Q: The target is a DUF1540 domain-containing protein from Eubacterium.

Target sequence: MTNLECNVKNCYYNKSSKCCRDGINVEGQDATVIDATYCGDFKEKTEGTTAQACHCNAGPEDTLDVSCEAKNCVFNDNSKCHADKITISGNGAKHESQTECGSFECGCK

Starting antibody Fv: VH: QVQLVQSGAEVKKPGASVKVSCKGSGYNFTDFPIHWVRQAPGQRLEWIGEITIVKNSAKYNQKFKGRVTLTVDISASTAYMELSSLRSEDTAVYYCARVGADYDNRHALLIWGQGTLVTVSS VL: DVVMTQSPLSLPVTPGEPASISCRSSQSLVDFNGNSPLNWYLQKPGQSPQLLIYGASNRASGVPDRFSGSGSGTDFTLKISRVEAEDVGVYYCMQTRTDPYTFGQGTKVEIK

Modelled complex:
């Protein structure tokens, strides 16, 4: 379980900078920099998209299960994030590729 | 309408470089990545790489590492693929493509350019 | 790299009859959300590829309902319930689960 701050306020699942999903997947298999990562579960909140699919009425949790395909990240262990806290950035994104895991640290050696 | 228009056919000698352009229109160019795919005569499609325009960040098929460079000119709404040290086996039609705008098709190559034939011959 | 294997590689068909194309991946395509990012394309003679199916089973906008996709994990199928003359071309499957993205060999569908 990882504490998540999500700054992508236009994501369908974002409520008060928290995520309403039970977990997310951070993508970027060969990432060596923050920019090469992204939240694979990003969904744009648009006029044609309702917010009712999210279970936010009980409030989103501060922590959630974070799967991570960014194998080079120091916090990645067996495709799971073991960081105490991560930040997802990319407010105003239209596509998942415009988001990023701002807490990514390359263990590149 | 969303459209990708590529530069014209090229004929090159082995060892030269080629730079193919891909101009996007009908949408905000920085909102989506541009992918590059090629097809040698009679062969399967082959993914070259993608560029995330807003981040100016590219990832490449390792087969082409060191020979391909993906770039963008945001003010011209144009992506470029440059392939260097050309060989005869690089003779192919080169495509640019854009992913879908909806969540469910965000990984699918939905909009394709018309293709650019690059011929490498001595 | 994930190897995508199509069968058959050549498929002569009679108009009005069904057609079926198999695509198999060398490893599971199931992602962390349980989806299989497997796409189907048709490349008509002299044209760019066009998307038919995404996410294994979802038809792209404007694609006739005679086209359907199924499967998950490693085994996928594209079906054409009644082949039309306009369906001739080469069909490709493509996986986007793992870098590099890879395509199958293609299945050439032609009228016999």
């Amino acid at each position: 379980m990882t504490n998540l701050e999500c700054n992508v306020k236009n994501c369908y699942y974002n409520k008060s900078s928290k995520c309403c999903r039970d977990g997310i997947n951070v993508e970027g298999q060969d990432a060596t920099v923050i920019d090469a990562t992204y939240c694979g579960d990003f969904k744009e909140k648009t006029e044609g998209t309702t917010a009712q699919a999210c279970h936010c009425n009980a409030g989103p949790e501060d922590t959630l299960d974070v799967s991570c395909e960014a194998k080079n990240c120091v916090f990645n262990d067996n495709s799971k994030c073991h960081a105490d806290k991560i930040t997802i950035s990319g407010n105003g994104a239209k596509h998942e590729s415009q988001t990023e895991c701002g807490s990514f640290e390359c263990g590149c050696k | 309408q969303v459209q990708l228009v590529q530069s014209g056919a090229e004929v090159k000698k082995p060892g030269a470089s080629v730079k193919v352009s891909c101009k996007g229109s009908g949408y905000n160019f920085t909102d989506f990545p541009i992918h590059w795919v090629r097809q040698a005569p009679g062969q399967r499609l082959e993914w070259i790489g993608e560029i995330t325009i807003v981040k100016n960040s590219a990832k490449y098929n390792q087969k082409f590492k060191g020979r391909v460079t993906l770039t963008v000119d945001i003010s011209a709404s144009t992506a470029y693929m440059e392939l260097s040290s050309l060989r005869s086996e690089d003779t192919a039609v080169y495509y640019c493509a854009r992913v879908g705008a909806d969540y469910d098709n965000r990984h699918a190559l939905l909009i394709w350019g018309q293709g650019t034939l690059v011929t490498v011959s001595s | 790299d994930v190897v995508m294997t199509q069968s058959p590689l050549s498929l002569p068909v009679t108009p009005g009859e069904p057609a079926s194309i198999s695509c198999r991946s060398s490893q599971s395509l199931v992602d962390f959300n349980g989806n299989s990012p497997l796409n189907w394309y048709l490349q008509k003679p002299g044209q760019s590829p066009q998307l038919l199916i995404y996410g294994a089973s979802n038809r792209a906008s404007g694609v006739p309902d005679r086209f359907s996709g199924s499967g998950s994990g490693t085994d996928f199928t594209l079906k054409i319930s009644r082949v039309e003359a306009e369906d001739v071309g080469v069909y490709y499957c493509m996986q986007t689960r793992t870098d590099p993205y890879t395509f199958g060999q293609g299945t050439k569908v032609e009228i016999k």

A: All the structures and binding outcomes here are computed predictions, not measurements.

Q: With each chain numbered sequentially, and H: and L: marking the antibody's heavy and light chains, what does H:R106M do in the first trial?

A: Its predicted effect is negative, so the starting design remains the parent, meaning the best design so far. H:R106, in CDR-H3, rests against target E96 and forms a salt bridge with it. It also hydrogen-bonds to the backbone of target G40 and, through its own backbone, to target H95. Methionine lacks the charged, hydrogen-bonding tip, a likely cause of the loss, but the variant has no reliable pose to inspect.

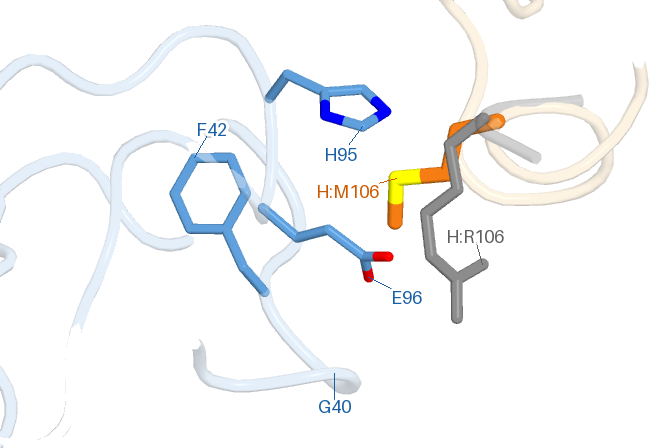
H:R106M is shown with the old side chain in gray, the new one in orange, and target G40, F42, H95 and E96 in blue. Here and below, any dashes link polar atoms that lie close in one sampled model; some don't hold up in repeat predictions, and the text doesn't count them.

Q: What about H:F32S?

A: The predicted effect is negative here too. In the parent, this CDR-H1 ring lies against H95, in a target loop. A small, polar serine probably cannot give that support, though the variant's placement is too uncertain to confirm it.

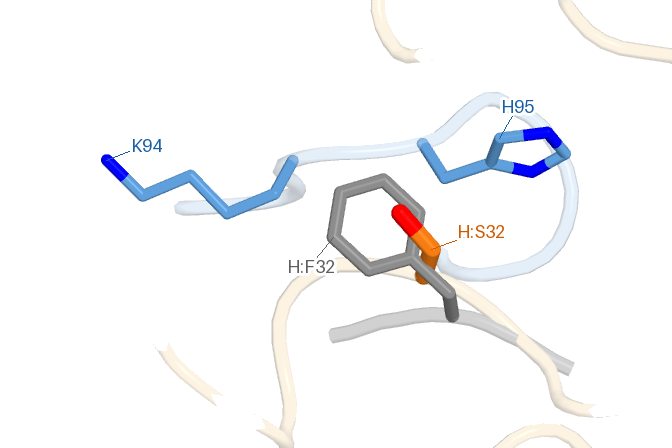
H:F32S is shown with target K94 and H95.

Q: How does H:R106T fare?

A: It has a negative predicted effect, and no dependable pose emerges. Threonine is short, branched and neutral, so it cannot reproduce arginine's salt bridge to target E96 and presumably falls short of the target G40 backbone.

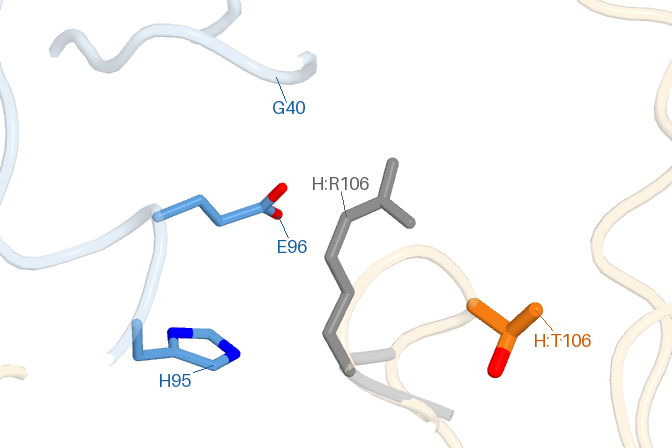
H:R106T, laid onto the parent's pose, is shown with target G40, H95 and E96.

Q: And H:R106D?

A: Against the parent, the predicted effect is negative. Aspartate puts a negative charge where arginine pairs with the acidic target E96. Repulsion is plausible, but the new contacts cannot be modelled with confidence.

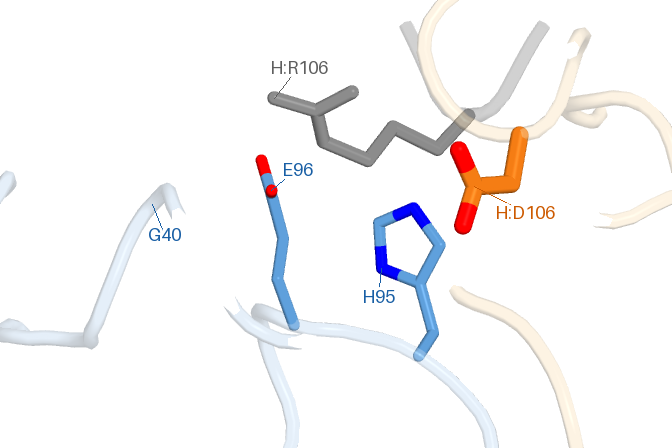
H:R106D is shown with target G40, H95 and E96.

Q: What happens with H:D31Y?

A: This mutation is predicted to have a negative effect. H:D31, in CDR-H1, sits against target K94. A small acidic residue may suit that lysine's surroundings better than a bulky ring, although where the tyrosine would lie is unresolved.

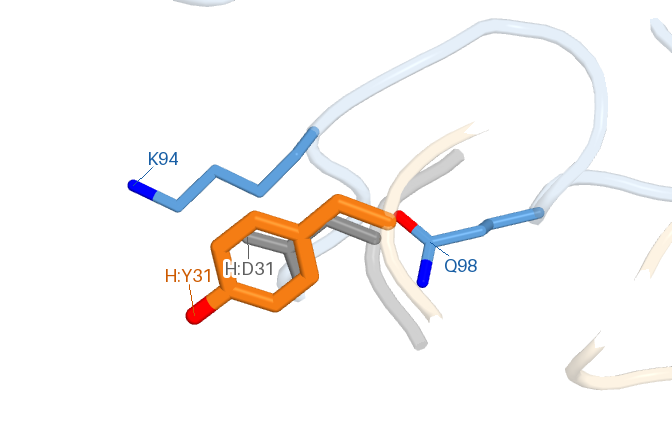
H:D31Y is shown with target K94 and Q98.

Q: What does H:S57Y do?

A: The predicted effect is positive, and this variant becomes the parent. The CDR-H2 serine only grazes target D35, whereas tyrosine packs against target V33 in a loop and A36 in a helix. The larger ring seems to span a gap and cover these small nonpolar side chains.

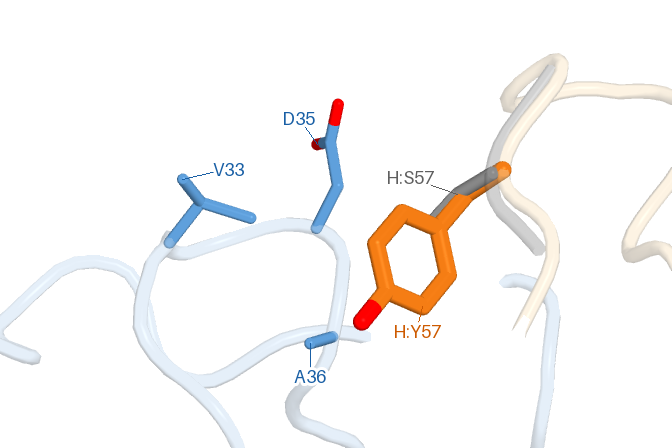
H:S57Y is shown with target V33, D35 and A36.

Q: How about L:P37R on that parent?

A: Its predicted effect is positive, so it is carried forward along with H:S57Y. The CDR-L1 proline has no lasting contact with the target, while arginine forms a salt bridge with E27 on a target strand. Its length and charge probably account for the gain. Changes elsewhere may contribute too: the backbone of H:D31 now hydrogen-bonds to target Q98, and H:Y57 settles against target D35.

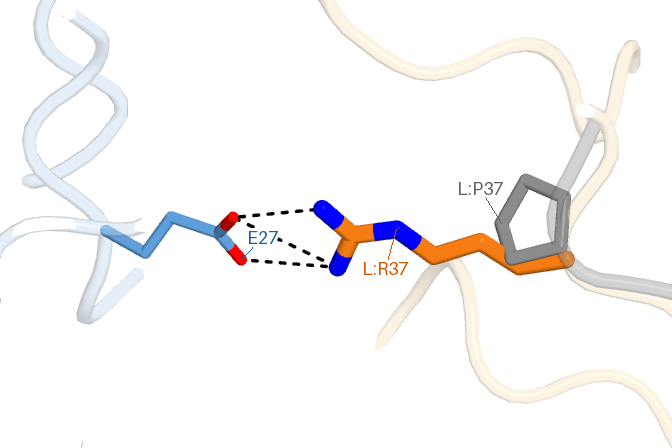
L:P37R is shown with target E27.

Q: What comes of H:Y103S?

A: A strongly negative effect is predicted. In the parent, this CDR-H3 tyrosine lies against target loop residues F42 and K43, while serine merely brushes K43. The likely cost is the broad packing surface of the ring.

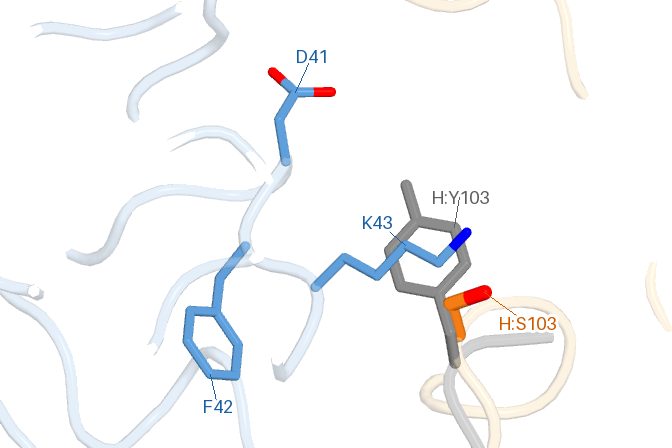
H:Y103S is shown with target D41, F42 and K43.

Q: And H:V99L?

A: The predicted effect is negative. Both valine and leucine pack against target H95 from this CDR-H3 position, so the local contacts do not explain the result. The backbone hydrogen bond from H:D31 to target Q98 disappears, which may mean that the larger side chain nudges its neighbors.

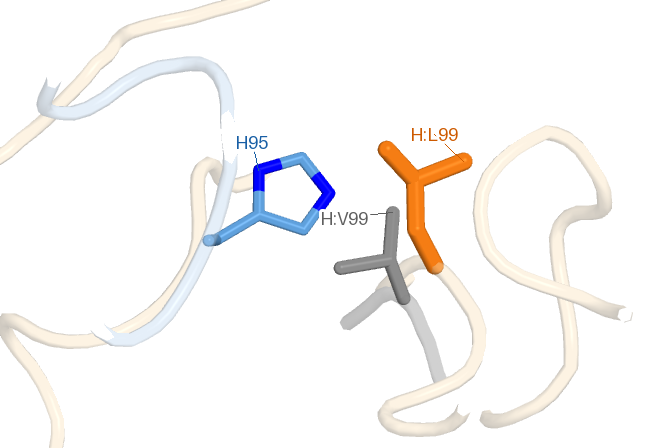
H:V99L is shown with target H95.

Q: How does H:R106Q compare with the parent?

A: It comes out negative in the prediction. Glutamine keeps the backbone hydrogen bond to target H95, and it both touches and hydrogen-bonds to target E96. However, the salt bridge and the bond to target G40 are gone. Elsewhere, L:D99 gains a backbone hydrogen bond to target Q29, while H:D31 loses its own to target Q98. A neutral polar contact appears to be an incomplete substitute for arginine's charge and reach.

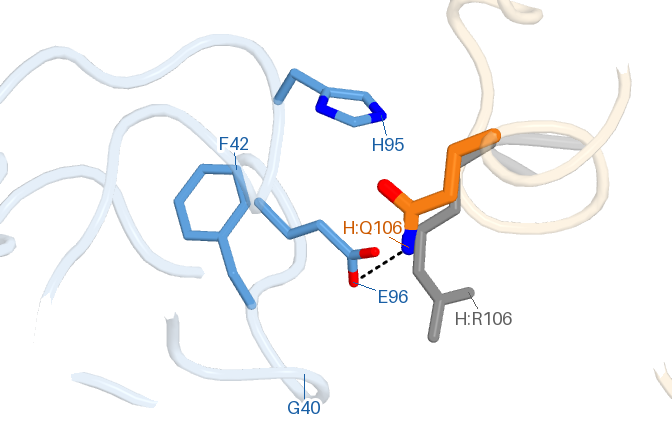
H:R106Q is shown with target G40, F42, H95 and E96.

Q: What does L:R97K do?

A: The predicted effect is roughly neutral, and the parent keeps its arginine. Either residue forms a salt bridge from CDR-L3 to target E69, which suggests that the charge matters more than the group carrying it. This position loses its backbone hydrogen bond to target Q29, but L:D99 picks up such a bond, and L:F32 adds packing against target G23 and D41.

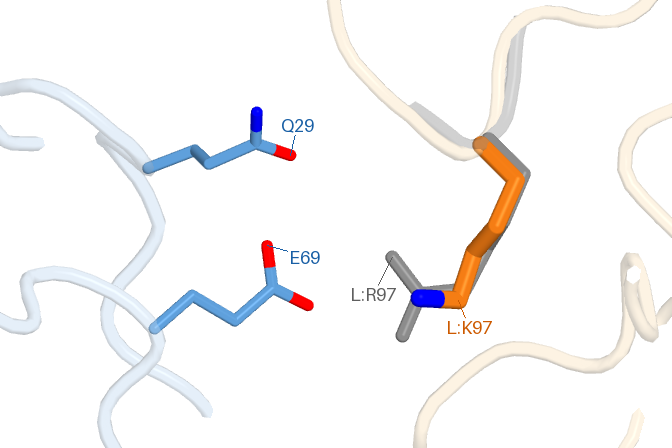
L:R97K is shown with target Q29 and E69.

Q: What about L:T98S?

A: Essentially no change is predicted, and the mutation is not kept. Threonine and serine both only skim target Q29, so the methyl group at this CDR-L3 position seems dispensable. Next door, L:D99 gains a backbone hydrogen bond to target Q29 but also approaches the like-charged target D30, and these changes may offset each other.

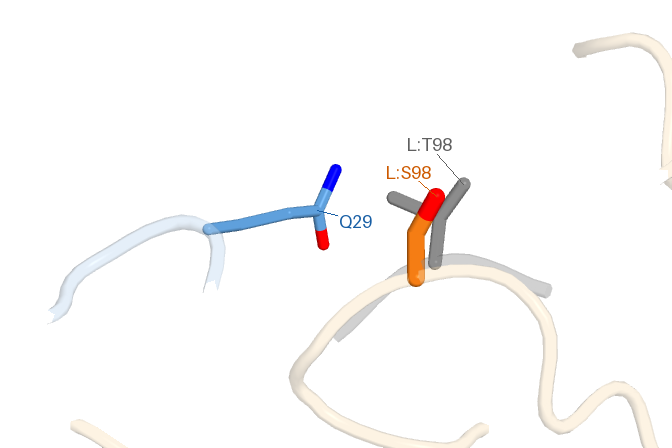
L:T98S is shown with target Q29.

Q: How does H:R106N fare?

A: Its predicted effect is strongly negative. Asparagine holds none of arginine's contacts with target G40, H95 and E96, and makes no stable new ones. H:N105 takes up a hydrogen bond to the target G40 backbone, evidently without making up the loss. Asparagine has glutamine's amide on a shorter stalk, so it probably lacks reach as well as charge.

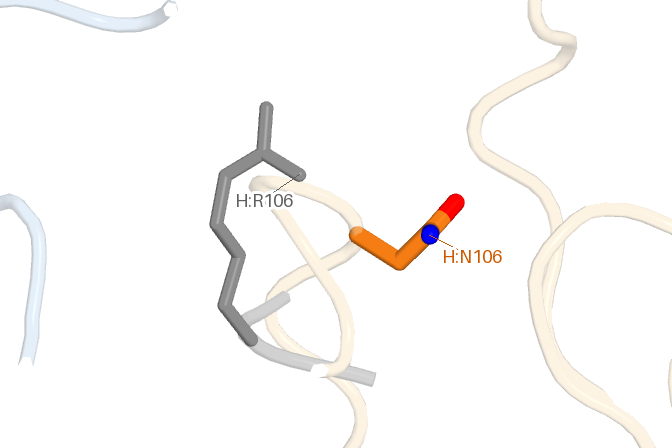
H:R106N is shown with the parent laid onto the new pose and no target residue near enough to draw.

Q: And H:Y103G?

A: The effect is predicted to be strongly negative. Glycine gives up the packing against target F42 and K43 and has no persistent target contact. H:P33 gains a contact with target S97, while H:D31 loses its backbone bond to target Q98. As with serine, the missing ring is the likeliest explanation.

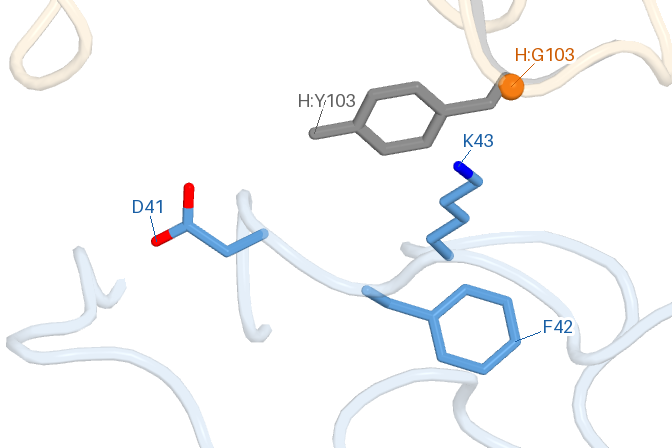
H:Y103G is shown with target D41, F42 and K43.

Q: Which design ranks best overall?

A: The one carrying H:S57Y + L:P37R. It is predicted to be far better than the start, and its interface is modelled with moderate confidence.

Its sequence: VH: QVQLVQSGAEVKKPGASVKVSCKGSGYNFTDFPIHWVRQAPGQRLEWIGEITIVKNYAKYNQKFKGRVTLTVDISASTAYMELSSLRSEDTAVYYCARVGADYDNRHALLIWGQGTLVTVSS VL: DVVMTQSPLSLPVTPGEPASISCRSSQSLVDFNGNSRLNWYLQKPGQSPQLLIYGASNRASGVPDRFSGSGSGTDFTLKISRVEAEDVGVYYCMQTRTDPYTFGQGTKVEIK

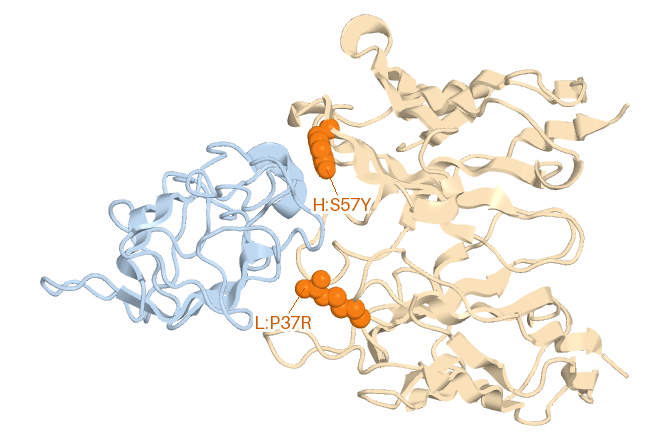
The whole final complex is shown with the target in pale blue, the binder in pale orange, and the H:S57Y + L:P37R side chains as orange spheres.

Q: What does this target want from a binder?

A: The predictions favor long, positively charged side chains facing the target's glutamates: H:R106 at E96, L:R37 at E27, and either L:R97 or L:K97 at E69. They also favor aromatic rings for packing, with H:Y103 against target F42 and K43, H:Y57 against target D35 and A36, and H:F32 against target H95. In the modelled interface, H:K55 also hydrogen-bonds to the target backbone, H:H107 to target E96, and L:N33 to target R21 and D41, though no trial tests these positions.

The predictions weigh against shrinking the rings of H:Y103 and H:F32, replacing H:R106 with a neutral or acidic residue, and putting bulkier side chains in place of H:D31 or H:V99.